# Designing a nanobody against a Chloroflexota virulence factor domain-containing protein

The target is a virulence factor domain-containing protein from Chloroflexota: MATIRIMYWKEIPVQIQILDGPNSKSIQLDSRFQEGVDAIAMFDGSAGTDAYIDSWHWGKEQNITTNAETESKNLADQYNKNFPNDFVKRIRDLHRSGTRKPSPGAVDHWLN

The starting nanobody, numbered sequentially along its chain, is: QVQLVESGGGLVQAGGSLRLSCAASERTFSEYILGWFRQAPGKEREFVAAIFPTGGFTDYADSVKGRFTISRDNNKNTISLQMNSLKPEDTAVYYCAARLIESASGGRVSDRHWGQGTQVTVSS

Predicted starting complex, target first:
Amino acid sequence: MATIRIMYWKEIPVQIQILDGPNSKSIQLDSRFQEGVDAIAMFDGSAGTDAYIDSWHWGKEQNITTNAETESKNLADQYNKNFPNDFVKRIRDLHRSGTRKPSPGAVDHWLN
Amino acid sequence: QVQLVESGGGLVQAGGSLRLSCAASERTFSEYILGWFRQAPGKEREFVAAIFPTGGFTDYADSVKGRFTISRDNNKNTISLQMNSLKPEDTAVYYCAARLIESASGGRVSDRHWGQGTQVTVSS
Repeated sequence: MATIRIMYWKEIPVQIQILDGPNSKSIQLDSRFQEGVDAIAMFDGSAGTDAYIDSWHWGKEQNITTNAETESKNLADQYNKNFPNDFVKRIRDLHRSGTRKPSPGAVDHWLN
Repeated sequence: QVQLVESGGGLVQAGGSLRLSCAASERTFSEYILGWFRQAPGKEREFVAAIFPTGGFTDYADSVKGRFTISRDNNKNTISLQMNSLKPEDTAVYYCAARLIESASGGRVSDRHWGQGTQVTVSS
């Protein structure tokens, strides 16, 4: 039985991990997600401080059948393709309005 | 349970280079975000650099950006800090640090774990 989980910096997804017993594999999302982390970390004062390292969290773990590599690749493709290209602007807008929720999964509904 | 062993500190002239290493257990290396902090006399400990468990993403303090490079060696379960163009203000005790990446929904509080530190002294 394998487990899939997403590594987030606050609400921003950056990597998918597959756990299968003692083995792990990782799929890095497109570079725009890492660039987004950098941009938001500069914007909210996290960059270059303890807050940067303290804000990495796993999202919900999902148990997967024998096709974990296929399912994880499909999940990565969904984020890479469907996560809004303007997500940095959206997060800045939420922050300025006081409605930002900087935690894993908070903006995953944007995948639709 | 977290095992962090630093090495590579020493005395170096300004403009010189030094390479620090931090050895971690295989479990720590794969499940923790690892990084470097430093503390100069009379100052608070400050962030220097961090690297993802799988390598590919790094962050640096502005004061060291472009001069310091964090890297990982999966064969030796080590992270390293290459320090170039050293300045007297880089003089500090440098600490390897590890923080467990936890599920946000788990409610656990994870403390950072520290090595014992290694002294870096940059003379003018």

Every structure and effect described here comes from a computed prediction rather than a measurement.

Candidate 1 swaps the binder's isoleucine 33 to tryptophan and arginine 99 to asparagine. In CDR1, Ile33 rests against target Ile53 and Trp56; in CDR3, Arg99 forms a salt bridge with target Asp54. For binding, the pair presumably puts the binder on par with its parent, the best design so far, which is retained. Trp33 also reaches target Tyr52 while Asn99 loses the bridge, so the effects may cancel.

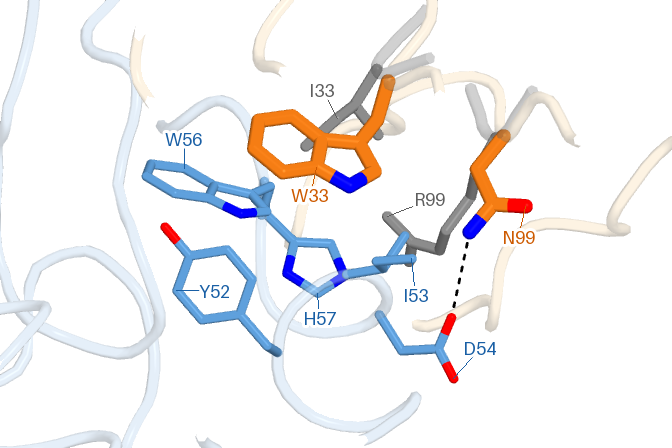
Arginine 99 to asparagine and isoleucine 33 to tryptophan, with old side chains gray, new ones orange, and target Tyr52, Ile53, Asp54 and Trp56 blue. Here and below, any dashes link polar atoms that lie close in one sampled model; only those that persist from model to model count as bonds in the text.

Candidate 2 changes glycine 56 to arginine, at a CDR2 position grazing target Gln34, and arginine 99 to lysine. Swapped into the parent, these leave predicted binding about the same and are dropped. Arg56 only brushes the target, and Lys99 touches target Ile53 and Asp54 without the bridge, so neither seems to add an anchor.

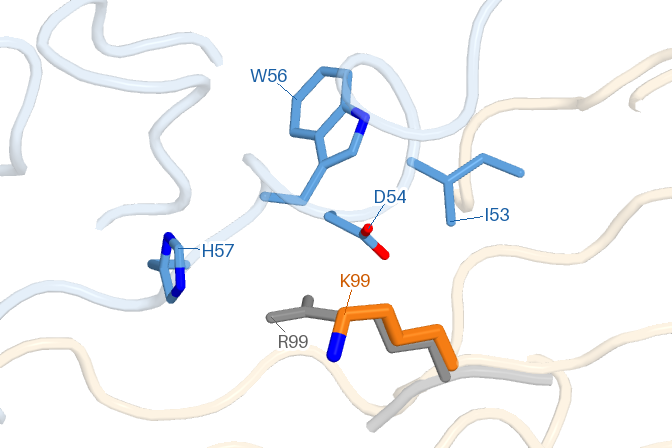
Arginine 99 to lysine, beside target Ile53 and Asp54.

Candidate 3 swaps isoleucine 101 to valine and arginine 112 to lysine, both in CDR3. Ile101 lies against target Met7, Trp56, His57 and Trp58, and Arg112 pairs with target Asp50 and Asp54. The variant is thought to be about as able to bind, so the parent stands. Val101 keeps the same neighbors and Lys112 retains the Asp54 bridge, which may suffice.

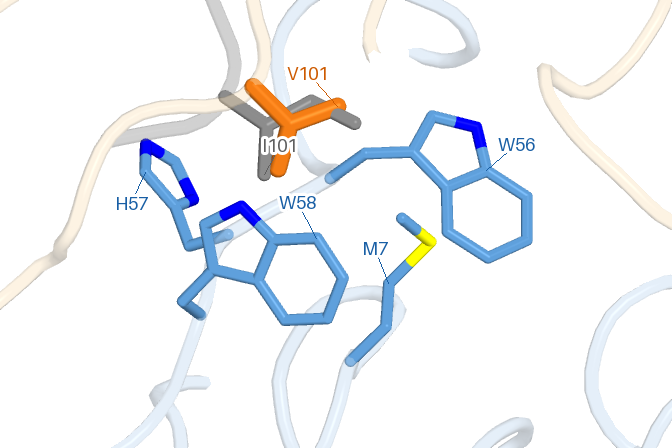
Isoleucine 101 to valine, among target Met7, Trp56, His57 and Trp58.

Candidate 4 changes only arginine 99 to lysine, replacing the residue that bridges to target Asp54 and hydrogen-bonds to the Trp56 backbone. Predicted binding is enhanced, and this becomes the parent. Lys99 stays against target Ile53 and Asp54 but loses both polar links, so the contacts do not explain the gain. Arg56 may have masked it in candidate 2.

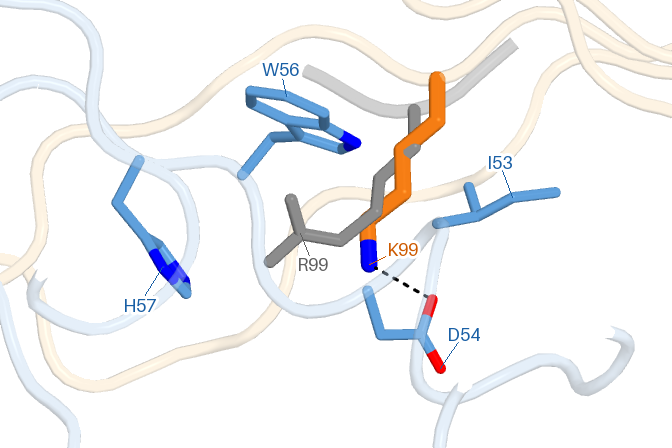
Arginine 99 to lysine, near target Ile53, Asp54 and Trp56.

Candidate 5 swaps phenylalanine 52 to tyrosine, aspartate 59 to arginine and lysine 99 to arginine. In CDR2, Phe52 touches target Met7, Val14 and Trp56, while Asp59 meets target Tyr52 and hydrogen-bonds to the Gly48 backbone. Together they presumably make the binder inferior to the parent, and are discarded. Arg59 and Arg99 gain salt bridges to target Asp38 and Asp54, respectively. Losing the Gly48 bond or placing a hydroxyl among nonpolar neighbors may outweigh these.

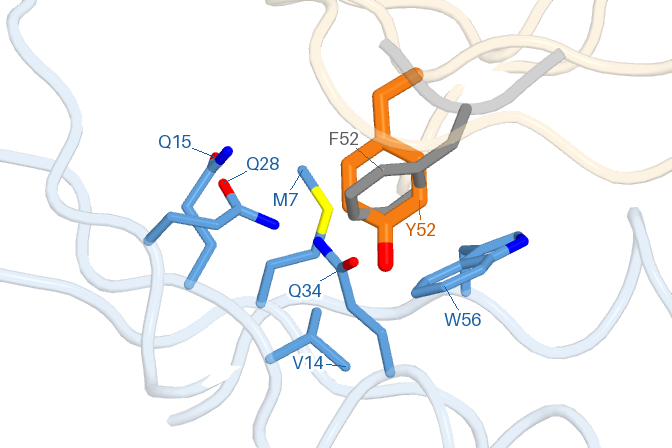
Phenylalanine 52 to tyrosine, facing target Met7, Val14 and Trp56.

Candidate 6 swaps phenylalanine 52 to leucine, phenylalanine 57 to glycine and glutamate 102 to isoleucine. Phe57 in CDR2 covers target Gln34, Val37, Asp38, Tyr52 and Trp56, and Glu102 in CDR3 bonds backbone to backbone with target Trp58. Placed in the parent, the changes boost predicted binding and are kept. Leu52 holds only target Trp56, Gly57 hardly reaches the target, and Ile102 preserves the backbone bond. The reduced contact does not explain the gain, and no single swap can be credited.

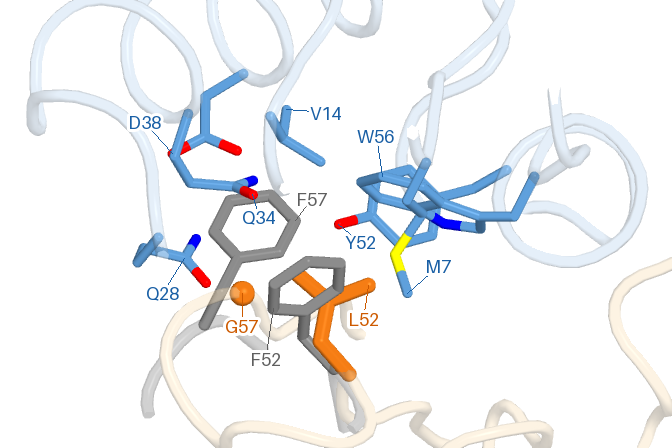
Phenylalanine 52 to leucine and phenylalanine 57 to glycine, with target Met7, Gln34, Tyr52 and Trp56.

Candidate 7 changes isoleucine 101 to valine alone, again beside target Met7 and Trp56 through Trp58. This is thought to leave the nanobody less able to bind, so Ile101 stays. Valine, one carbon smaller, now loses Met7. It kept that contact in candidate 3, which may explain the different outcomes.

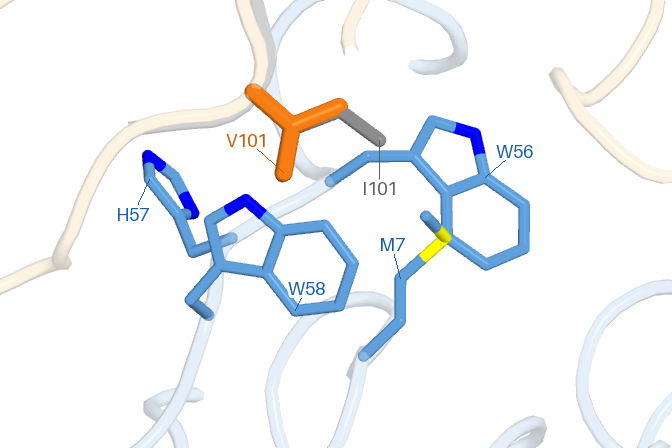
Isoleucine 101 to valine, beside target Met7, Trp56 and Trp58.

Candidate 8 swaps alanine 50 to phenylalanine, where CDR2 just grazes target Ile53. Modelled binding is diminished, and the swap is dropped. Phe50 reaches target Tyr52 and Trp56, but binder Asp59 loses its Gly48 bond and sits near the like-charged target Asp38. Binder Glu31 also loses a salt bridge to target Arg5. The bulky ring probably shifts the surrounding fit.

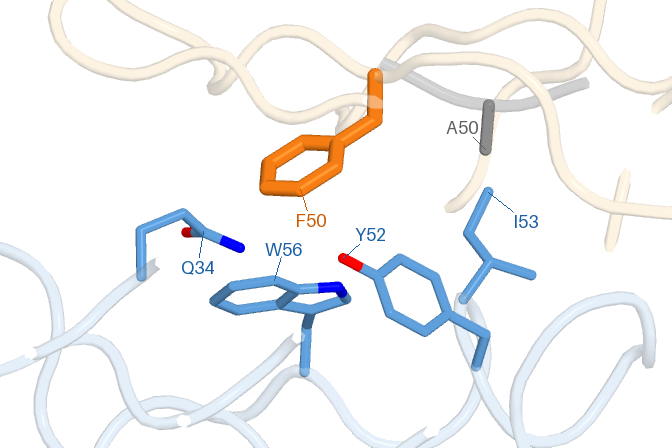
Alanine 50 to phenylalanine, near target Tyr52, Ile53 and Trp56.

Candidate 9 swaps leucine 52 to phenylalanine and alanine 104 to glycine. Leu52 touches target Trp56, and Ala104 in CDR3 nestles against target His57 and Pro104. The pair presumably yields a poorer binder, so the parent remains. Phe52 adds no partner, Gly104 makes only glancing contact, and binder Ile101 loses target Trp56. Either the added bulk or the missing methyl group could be responsible.

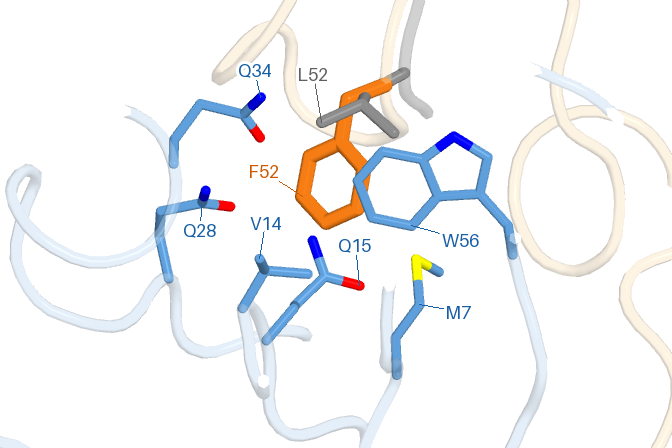
Leucine 52 to phenylalanine, with target Met7, Val14 and Trp56.

Candidate 10 changes serine 30 to glycine, where CDR1 skims target Gln17 and Ser24. Swapped into the parent, it does not appreciably alter predicted binding and is not kept. Gly30 gains a backbone hydrogen bond to Gln17, perhaps offset by greater flexibility.

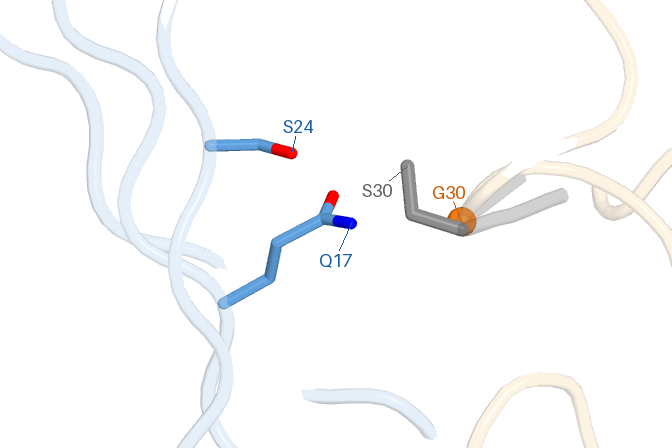
Serine 30 to glycine, beside target Gln17 and Ser24.

Candidate 11 swaps glycine 57 to tyrosine, aspartate 59 to glutamine and isoleucine 101 to phenylalanine. Gly57 has little contact, Asp59 holds target Ala47, Gly48 and Tyr52, and Ile101 sits against target Met7 and Trp56 through Trp58. The variant is thought to be far less able to bind and is discarded. Its position on the target cannot be modelled reliably, so the new contacts are unknown and crowding at binder position 101 is only a guess.

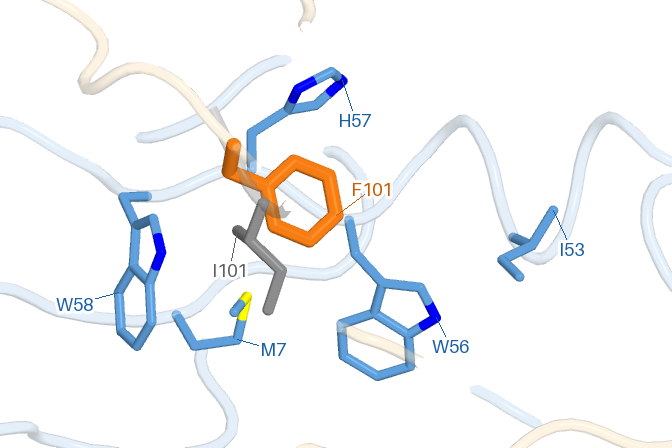
Isoleucine 101 to phenylalanine, with target Met7, Trp56 and Trp58.

Candidate 12 returns lysine 99 to arginine, against target Ile53 and Asp54. Predicted binding is preserved, and the parent keeps lysine. Arginine restores the Asp54 salt bridge without evident benefit, suggesting that lysine's earlier advantage depends on the surrounding residues.

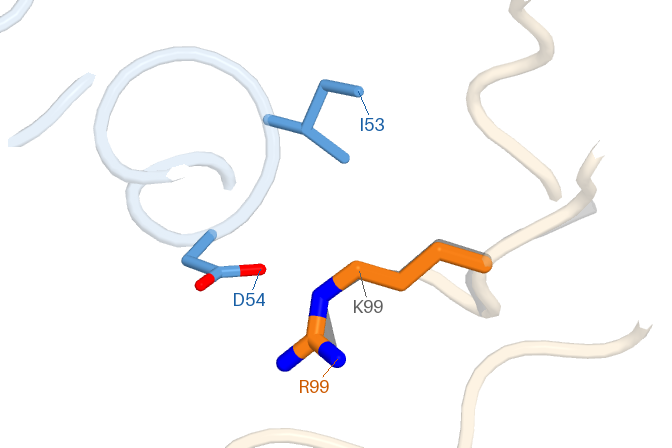
Lysine 99 to arginine, beside target Ile53 and Asp54.

Candidate 13 swaps serine 105 to tyrosine, at a CDR3 position with no consistent target contact. This presumably makes the binder superior to the parent, and it is carried forward. Tyr105 lies against target Gly59 and Lys60 and hydrogen-bonds to the Pro104 backbone. Reaching these loops likely widens the interface enough to outweigh binder Lys99 losing contact with target Asp54.

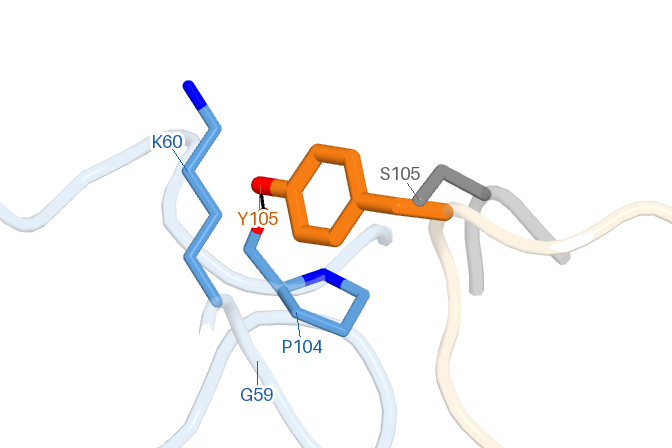
Serine 105 to tyrosine, with target Gly59, Lys60 and Pro104.

Candidate 14 swaps isoleucine 33 to valine and leucine 52 to alanine. Both old residues touch target Trp56, and Ile33 also meets target Tyr52 and Ile53. Introduced into the parent, the pair greatly boosts predicted binding and is kept. Both smaller residues still touch Trp56, which binder Pro53 now joins. Binder Thr54 reaches target Val14, and binder Arg27 bonds to the target's Pro22 backbone. Less bulk may let the loops settle closer, though neither swap is tested alone.

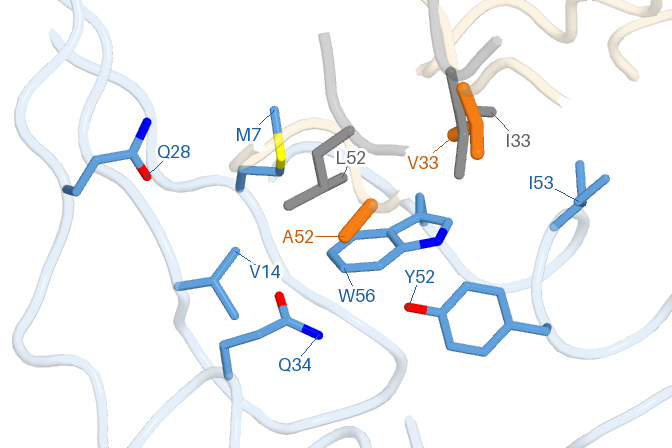
Isoleucine 33 to valine and leucine 52 to alanine, around target Tyr52, Ile53 and Trp56.

Candidate 15 swaps arginine 27 to serine, aspartate 59 to phenylalanine and serine 103 to glycine. Arg27 in CDR1 and Asp59 bond to the target backbone at Pro22 and Gly48, while Ser103 in CDR3 grazes target Trp58. The variant is thought to be much less able to bind and is dropped. Phe59 spreads over target Asp38, Ala41, Ala47 and Tyr52, but both bonds disappear, as do those from binder Ser30 and Tyr105. The added packing apparently cannot replace them.

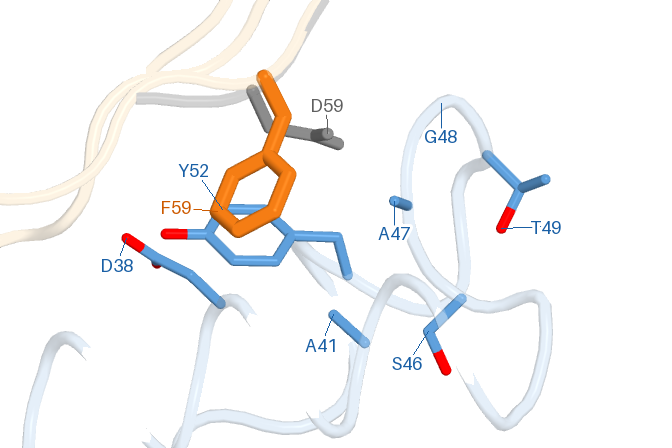
Aspartate 59 to phenylalanine, among target Asp38, Ala41, Ala47, Gly48 and Tyr52.

Candidate 16 swaps serine 30 to glutamate, proline 53 to arginine and arginine 112 to tyrosine. Ser30's backbone bonds to target Gln17, Pro53 in CDR2 touches target Met7 and Trp56, and Arg112 pairs with target Asp50 and Asp54. Computed binding is diminished, so the parent stands. Arg53 and Tyr112 hydrogen-bond to target Gln15 and Asp54, but Glu30 loses steady contact. The missing salt bridges and Trp56 contact may share the blame.

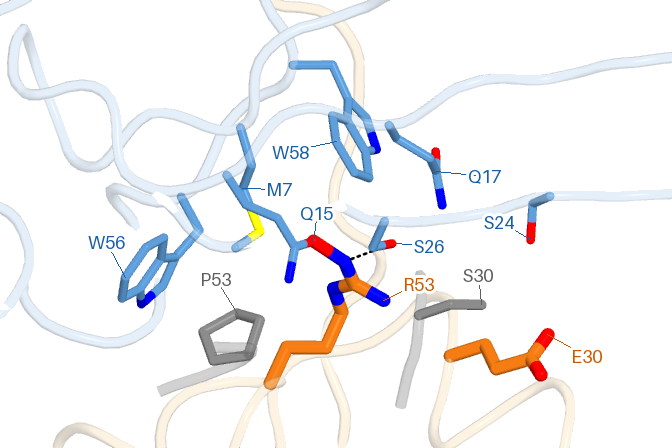
Proline 53 to arginine and serine 30 to glutamate, near target Met7, Gln15, Gln17 and Trp56.

The best design is candidate 14, with a confidently modelled interface and far better predicted binding than the start. It carries Val33, Ala52, Gly57, Lys99, Ile102 and Tyr105: QVQLVESGGGLVQAGGSLRLSCAASERTFSEYVLGWFRQAPGKEREFVAAIAPTGGGTDYADSVKGRFTISRDNNKNTISLQMNSLKPEDTAVYYCAAKLIISAYGGRVSDRHWGQGTQVTVSS

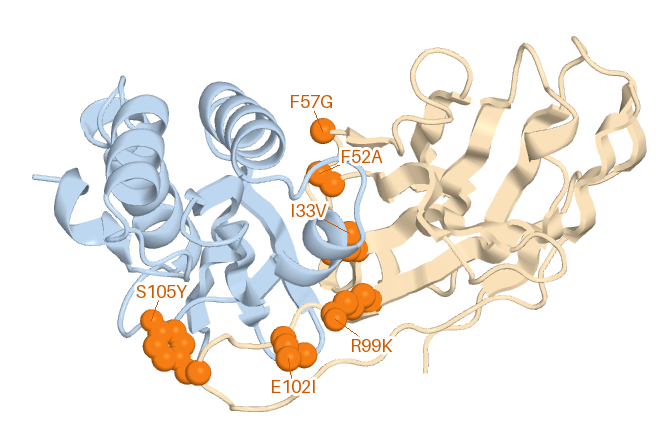
The final complex, with the target pale blue, the binder pale orange and side chains that differ from the start as orange spheres.

The predictions favor compact nonpolar side chains around target Ile53 and Trp56: binder Val33, Ala50, Ala52 and Pro53, flanked by framework Phe37 and Phe47. In CDR3, they favor isoleucine at 101 reaching target Met7, backbone hydrogen bonds from 101, 102 and 104 to target Trp58, and tyrosine at 105 extending onto nearby loops. Positive side chains at binder 99 and 112 suit target Asp50 and Asp54, while binder Arg27 and Asp59 hold the target's backbone.

The predictions disfavor an aromatic ring at binder position 50 and, less certainly because those swaps come in groups, added bulk at 52, 53 or 101 and replacement of Asp59. Overall, they favor a close fit over simply adding contacts or salt bridges.